Scientist: The target is the ubiquitin-like protein ATG12 from Schizosaccharomyces pombe: MTGLVDQQELEKRLATEEDSQNEDIENQLPSIETIINTYREKENRRVNLRFKAIGRTPLLRKTVFSINASQRFEKVTRFLKKELGLPMNSSLVLYVNSSFAPSPDEIVGNLYDNFAIDSHLLINYCINVAFG

The starting nanobody, numbered sequentially, is: EVQLVESGGRLVRTGGSLRLSCAASGFSISNWVMGWFRQAPGKEREVVAAIDVEFGITTHASFVKGRFTISRDNAKNTVYLQMNSLKPEDTAVYYCAAALTVPEIMTGEPDYWGQGTQVTVSS

In silico complex, binder last:
């Protein structure tokens, strides 16, 4: 359901000149083909994550990863637990913007669009030792 | 019983594109980290890219600079390396590998290796 109404929010400036097959652009609405391609690009879009350990948390050797932007944040947490060798029930906490822990069902692409810096979403992580 | 079979390596011109395939048998890639390595003549084998298939999470070596993309098709039990903007420096034997975690791939200690496929980039 998402995206059909939102296509009208695309700035005309982005759609008017560049990419598109401008040959048929008489109306201000994108063609059906353009709408479908835009949606497919969003579904296939990948975004970069950068992980940074805080506190006494084990370090990752490789800290930059790419994930499909449509994925739920819960998958990032499970991936990180796996890579750190932690049990899935362990108390690993992930933070964005140095300030908040995203909901497990938050969409990674939304977090990226709102909080990425230098084309990376910075994710701090720590093992929660029950302080606070 | 576990086999990784690479294919698609060949001679291409500088600037060209090539897709390598790695067909896995004897196990499902779904719970593994799959990787591509390369070894140029006289050089140590080096990681090119890896994908944690369960999560669809990828990482690429910095020298790739956006030119190569690792992907997978779980239904075919196969991983791919799409190689674009090829340079003579990319000439190497390319190997597929499997490990349980990304650190294992990154340290060069995968559990399984393929036999390799030769990629040659001519000027």
């Amino acid at each position: 359901m998402t995206g059909l109404v939102d296509q009208q929010e695309l700035e005309k400036r982005l759609a008017t000149e560049e990419d598109s097959q401008n040959e048929d652009i008489e109306n201000q609405l994108p063609s059906i083909e353009t709408i479908i391609n835009t949606y497919r690009e969003k579904e296939n879009r990948r975004v970069n994550l950068r992980f940074k350990a805080i506190g006494r948390t084990p370090l990752l050797r490789k800290t930059v990863f790419s994930i499909n932007a449509s994925q739920r944040f819960e998958k990032v947490t499970r991936f990180l637990k796996k890579e750190l060798g932690l049990p899935m029930n362990s108390s690993l906490v992930l933070y964005v913007n140095s300030s908040f822990a995203p909901s497990p069902d938050e969409i990674v692409g939304n977090l990226y669009d709102n909080f990425a810096i230098d084309s990376h979403l910075l994710i701090n992580y720590c093992i929660n030792v029950a302080f606070g | 019983e576990v086999q990784l079979v690479e294919s698609g390596g060949r001679l291409v011109r500088t600037g060209g594109s090539l897709r390598l395939s790695c067909a896995a048998s004897g196990f499902s890639i779904s719970n593994w980290v799959m990787g591509w390595f390369r070894q140029a003549p006289g050089k140590e084998r080096e990681v090119v890219a890896a994908i944690d298939v369960e999560f669809g999470i990828t990482t690429h070596a910095s020298f790739v600079k956006g030119r190569f993309t690792i992907s997978r098709d779980n239904a075919k039990n196969t991983v791919y390396l799409q190689m674009n903007s090829l340079k003579p420096e990319d000439t190497a034997v390319y190997y597929c590998a499997a490990a349980l975690t990304v650190p294992e791939i990154m340290t060069g200690e995968p559990d399984y290796w393929g036999q390799g496929t030769q990629v040659t980039v001519s000027s």

Colleague: All structures and binding effects here are computed predictions, not measurements.

Scientist: The first trial is E104R, at a CDR3 glutamate with no stable target contact. What happens?

Colleague: It is predicted to boost binding greatly, and joins the parent sequence. The arginine finds no lasting partner either, so contacts don't explain the gain.

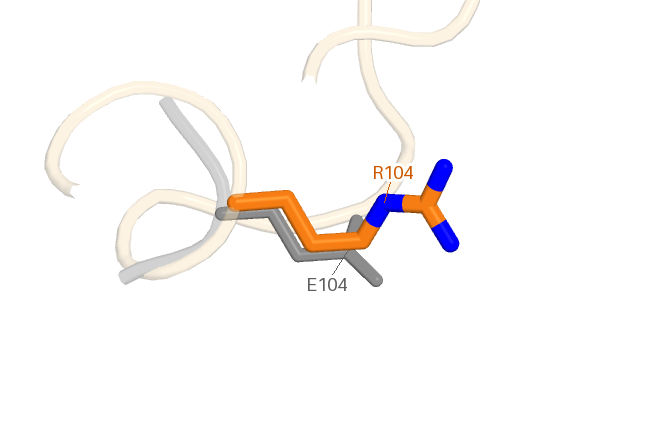
E104R, with no target residue near enough to draw; close-ups show old side chains gray, new ones orange and target residues blue. These views use one predicted model apiece and draw its polar contacts as dashes; only those that persist from model to model count as bonds in the text.

Scientist: What about I57M, L100D and M106Q? In CDR2, I57 rests on target F65, I67 and F79; in CDR3, L100 grazes target K82 and M106 meets K62.

Colleague: They are predicted to be harmless but no improvement, so they aren't kept. M57 adds target L49 and V76, and Q106 reaches R61, but binder E54 loses its salt bridge to K82, perhaps offsetting that.

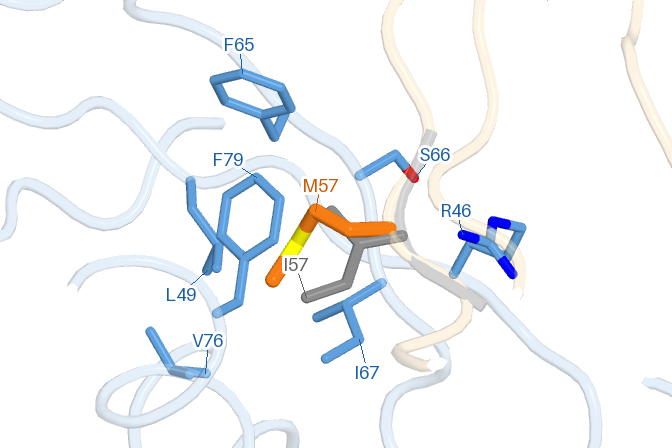
I57M among target L49, F65, I67, V76 and F79.

Scientist: And E54Q, F55Q and V102R? E54 pairs with target R78 and K82, F55 lies along that helix, and V102 touches target F65, F79 and E83.

Colleague: The modelled interaction gets much weaker, with no reliable binding arrangement. Losing salt bridges and hydrophobic packing together is a plausible cause.

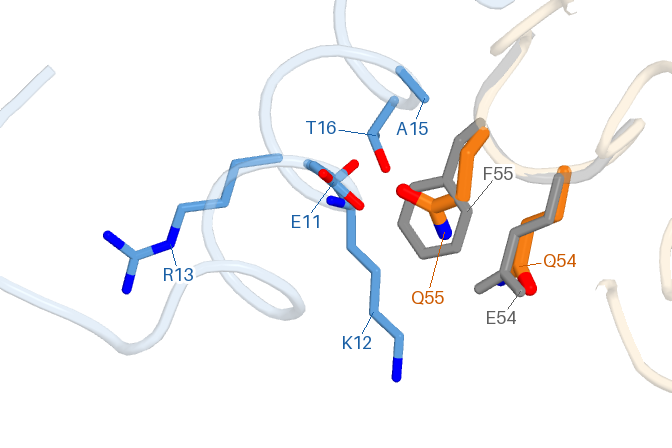
F55Q and E54Q near target E11, K12 and R13, with the old binder overlaid on the new pose.

Scientist: Next are I57P, T58I and P103E. I57 covers the hydrophobic patch, T58 hydrogen-bonds to target R46 and pairs backbones with S66, and P103 skims target E83.

Colleague: These are expected to hurt badly, and the nanobody's placement becomes uncertain. Proline may distort the strand that pairs with ATG12.

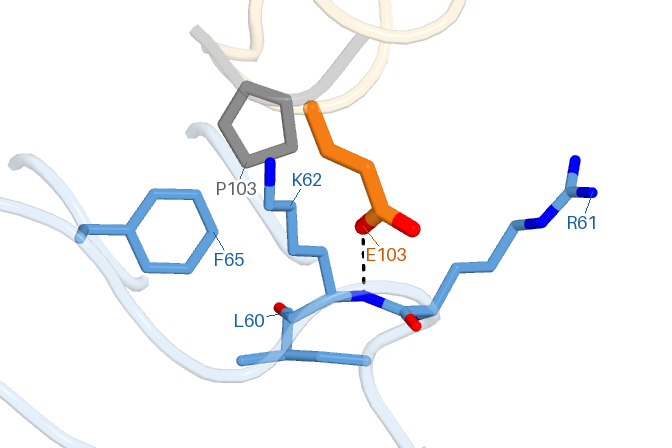
P103E near target R61, K62 and F65, with the old binder overlaid on the new pose.

Scientist: Suppose I57P and T58I come instead with E109R, at a CDR3 position lacking steady contact?

Colleague: Again the set is predicted to be very harmful, with no dependable pose. That casts suspicion on the shared pair.

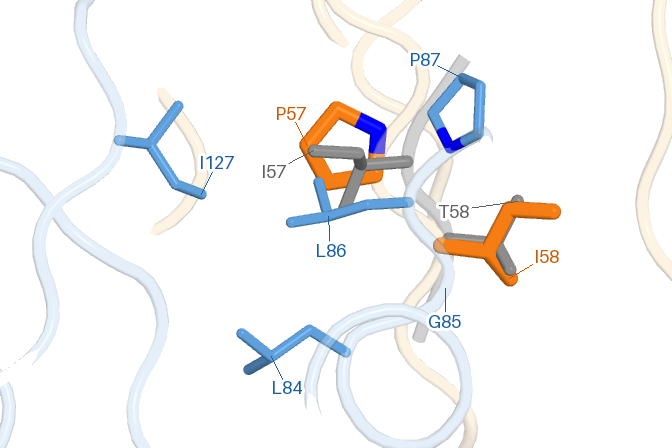
I57P and T58I near target L84, L86 and P87, with the old binder overlaid on the new pose.

Scientist: How about F55Y, T59Q and T107Y? F55 contacts target K75, R78, F79 and K82. T59 meets target K62, F65 and the V64 backbone, while T107 brushes R61.

Colleague: They are predicted to diminish binding sharply. Disturbed CDR2 packing could be responsible, but the pose is too uncertain to tell.

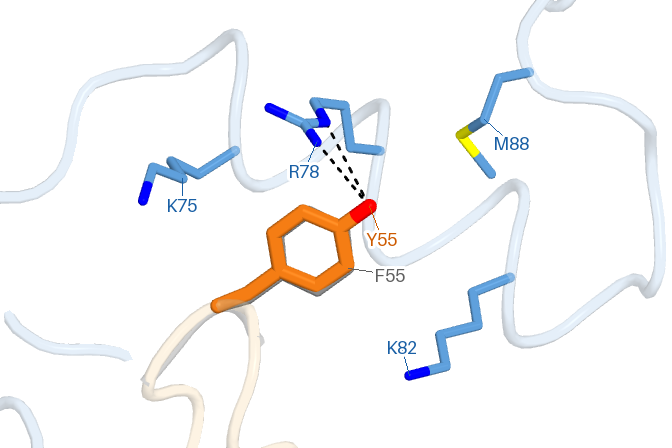
F55Y near target K75, R78 and K82, with the old binder overlaid on the new pose.

Scientist: What does E109R do alone, given that the glutamate has no regular partner?

Colleague: The modelled interaction hardly changes, so it isn't kept. R109 stays unengaged too, which further implicates I57P and T58I in the earlier loss.

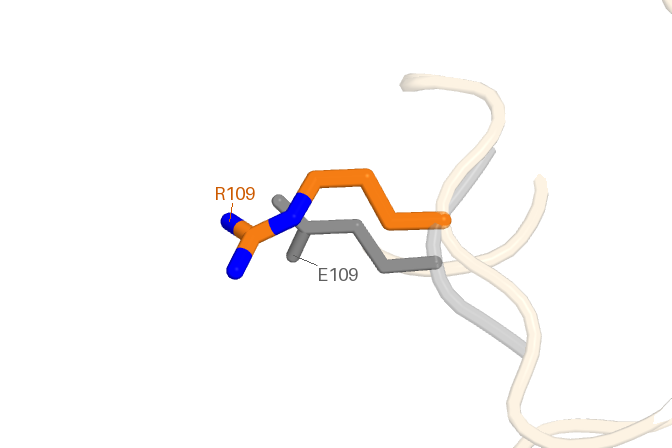
E109R, with no target residue within drawing range.

Scientist: Now D52Y, T58Y and T59W. D52 touches target F79 and pairs with K82, close to the like-charged E83. The threonines hydrogen-bond to target R46, S66 and V64.

Colleague: This combination is expected to help, and becomes the parent sequence. Y52 lies against target F65 and F79, and W59 against K62 and F65. Y58 keeps the backbone pairing, contacts target R46 and I67, and hydrogen-bonds to N68. Broader packing may outweigh several lost hydrogen bonds.

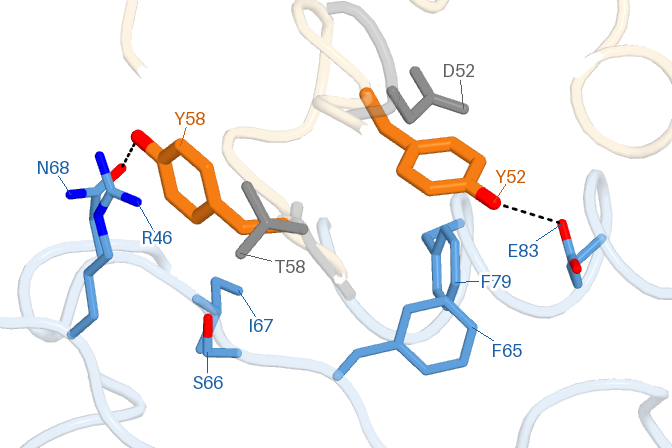
T58Y and D52Y with target R46, F65, N68 and F79.

Scientist: Then Y52D, F55Y and Y58K? Those rings currently cover target F65, the helix around F79, and the strands at R46 and N68.

Colleague: The modelled interaction gets far weaker, leaving no trustworthy pose. Lysine might be repelled by target R46, though no mutation is isolated.

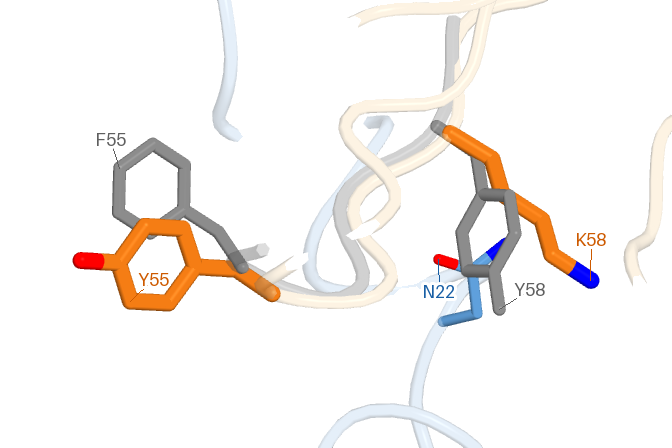
Y58K and F55Y with target N22, with the old binder overlaid on the new pose.

Scientist: What of Y52N, F55W and G56F? Both existing rings touch target F79, while G56 lightly meets S66, I67, N68 and Q71.

Colleague: They are expected to hurt severely, and no clear docking emerges. Two bulkier neighbors may crowd the CDR2 turn, which could also need glycine's flexibility.

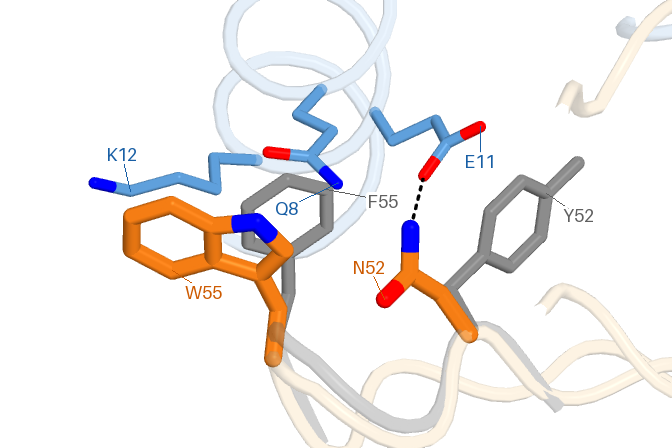
F55W and Y52N near target Q8, E11 and K12, with the old binder overlaid on the new pose.

Scientist: And Y58I, P103E and M106L? Y58 spans target R46 and N68, P103 grazes E83, and M106 leans on K62.

Colleague: Predicted binding stays about level, and the parent sequence stands. I58 gives up target I67 and N68, while E103 gains a possibly compensating salt bridge to R61. Since I58 and E103 are tolerated here, I57P looks the likelier earlier culprit.

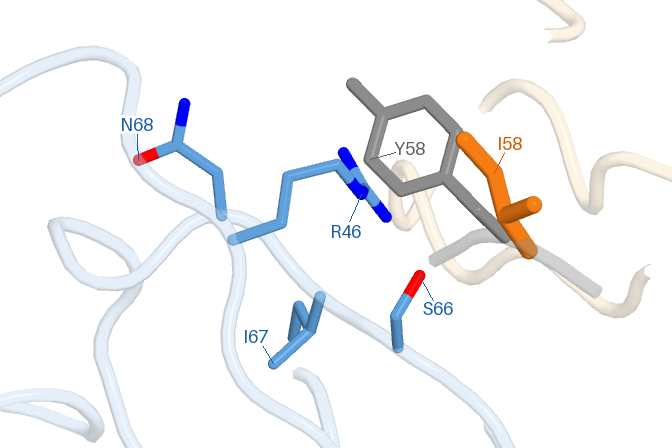
Y58I beside target R46, S66, I67 and N68.

Scientist: What if P103E, at that light E83 contact, accompanies Y52D and Y58T, removing the rings from target F65, F79, R46 and N68?

Colleague: The set is predicted to be roughly neutral and isn't adopted. D52 regains target K82, T58 hydrogen-bonds to R46, and E103 pairs with R61. Polar contacts apparently can replace the aromatic packing.

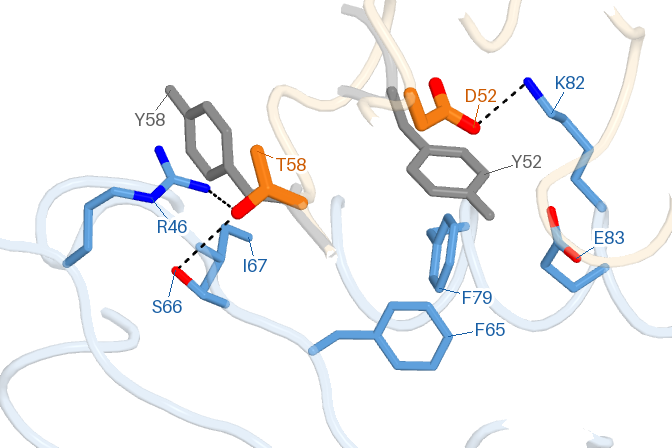
Y58T and Y52D with target R46, S66, F79 and K82.

Scientist: And Y58T alone, replacing the ring against target R46, I67 and N68?

Colleague: That is predicted to diminish binding greatly. T58 hydrogen-bonds to target R46 and S66 but loses I67 and N68. Threonine was tolerated alongside D52 and E103, so its effect seems to depend on the other positions.

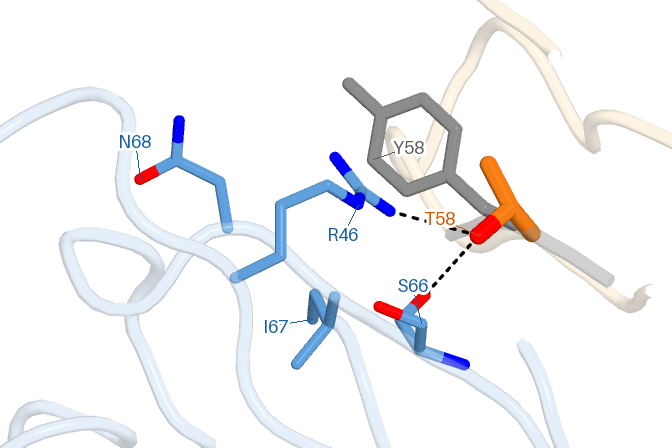
Y58T beside target R46, S66, I67 and N68.

Scientist: Consider Y52D and Y58T with P103S. The same tyrosine contacts are at stake, plus proline's glancing touch on target E83.

Colleague: The modelled interaction gets stronger, making this the parent sequence. D52 and T58 recover their original contacts, and S103 hydrogen-bonds to target E83 through both backbone and side chain. Only position 103 differs from the neutral glutamate version, so serine makes the difference, probably because its hydroxyl suits that carboxylate.

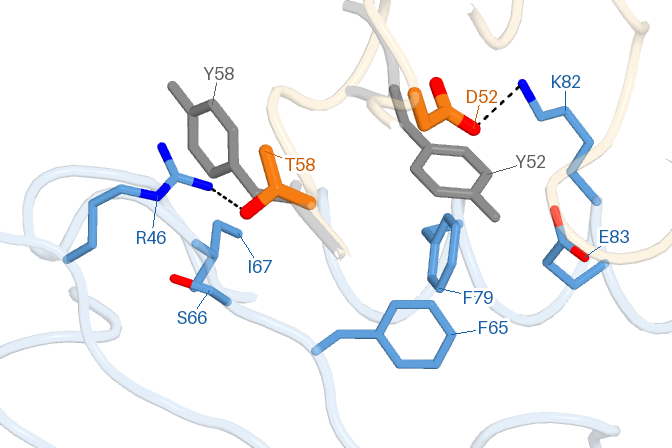
Y58T and Y52D with target R46, F79, K82 and E83.

Scientist: How do F55Y, T58K and W59T fare? F55 lines the target helix, T58 bonds to target R46 and S66, and W59 covers K62 and F65.

Colleague: They are predicted to be harmful. Y55 keeps the same partners and T59 regains the target V64 backbone, but K58 puts positive charge beside R46, and binder E54 loses its salt bridge to R78. Either change, or the smaller residue at 59, could contribute.

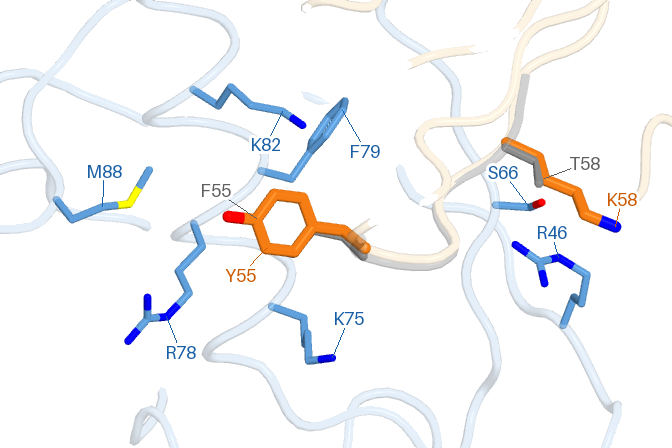
F55Y and T58K with target R46, K75, R78, F79 and K82.

Scientist: What about T58E, L100R and V102L? T58 hydrogen-bonds to target R46, L100 skims K82, and V102 sits against F65, F79 and E83.

Colleague: These are expected to hurt slightly. E58 forms a salt bridge with target R46 and R100 a backbone hydrogen bond with K82. However, L102 no longer packs against target E83, nor binder F55 against K75, so poorer fit may outweigh those gains.

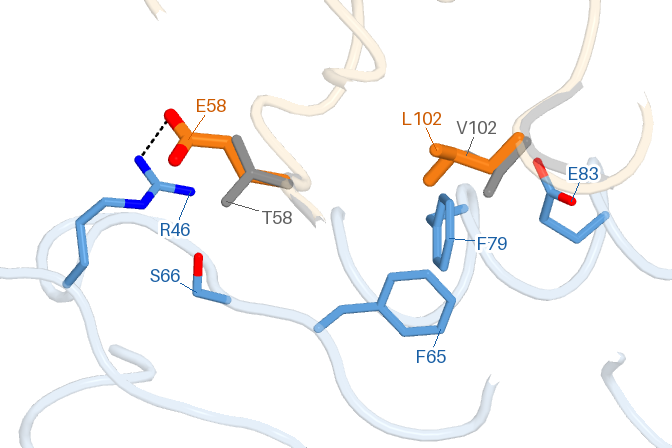
V102L and T58E with target R46, F65, F79 and E83.

Scientist: Which design is best overall?

Colleague: The one carrying T59W, P103S and E104R, with a confidently modelled interface and far better predicted binding than the start: EVQLVESGGRLVRTGGSLRLSCAASGFSISNWVMGWFRQAPGKEREVVAAIDVEFGITWHASFVKGRFTISRDNAKNTVYLQMNSLKPEDTAVYYCAAALTVSRIMTGEPDYWGQGTQVTVSS

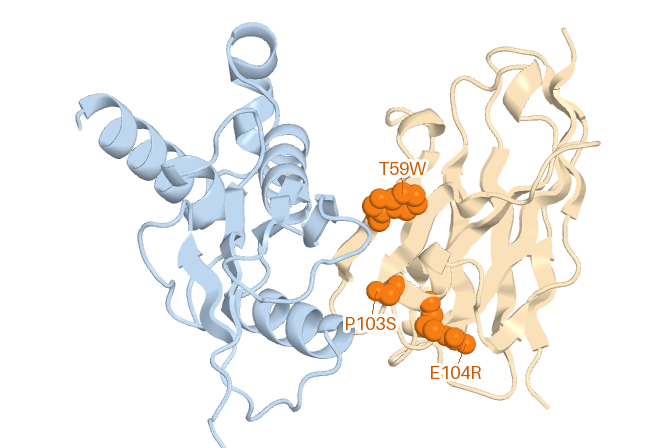
The final complex, with ATG12 pale blue, the nanobody pale orange and side chains that differ from the start as orange spheres.

Scientist: So what does this target want from a binder?

Colleague: The predictions favor hydrophobic cover over target F65 and F79, supplied by binder F55, I57, W59 and V102, although tryptophan's contribution is never isolated. Around that core, they favor acidic D52 and E54 facing target K82 and R78, and a small hydrogen-bond donor at 103 for target E83. Binder position 58 pairs backbones with target S66, as threonine alongside D52 and S103, or as tyrosine alongside Y52. Arginine at 104 is favored without any steady contact.

They disfavor combinations that put proline at 57, lysine at 58 or bulk at 56, or that replace F55, though each of those warnings comes from trials with several mutations.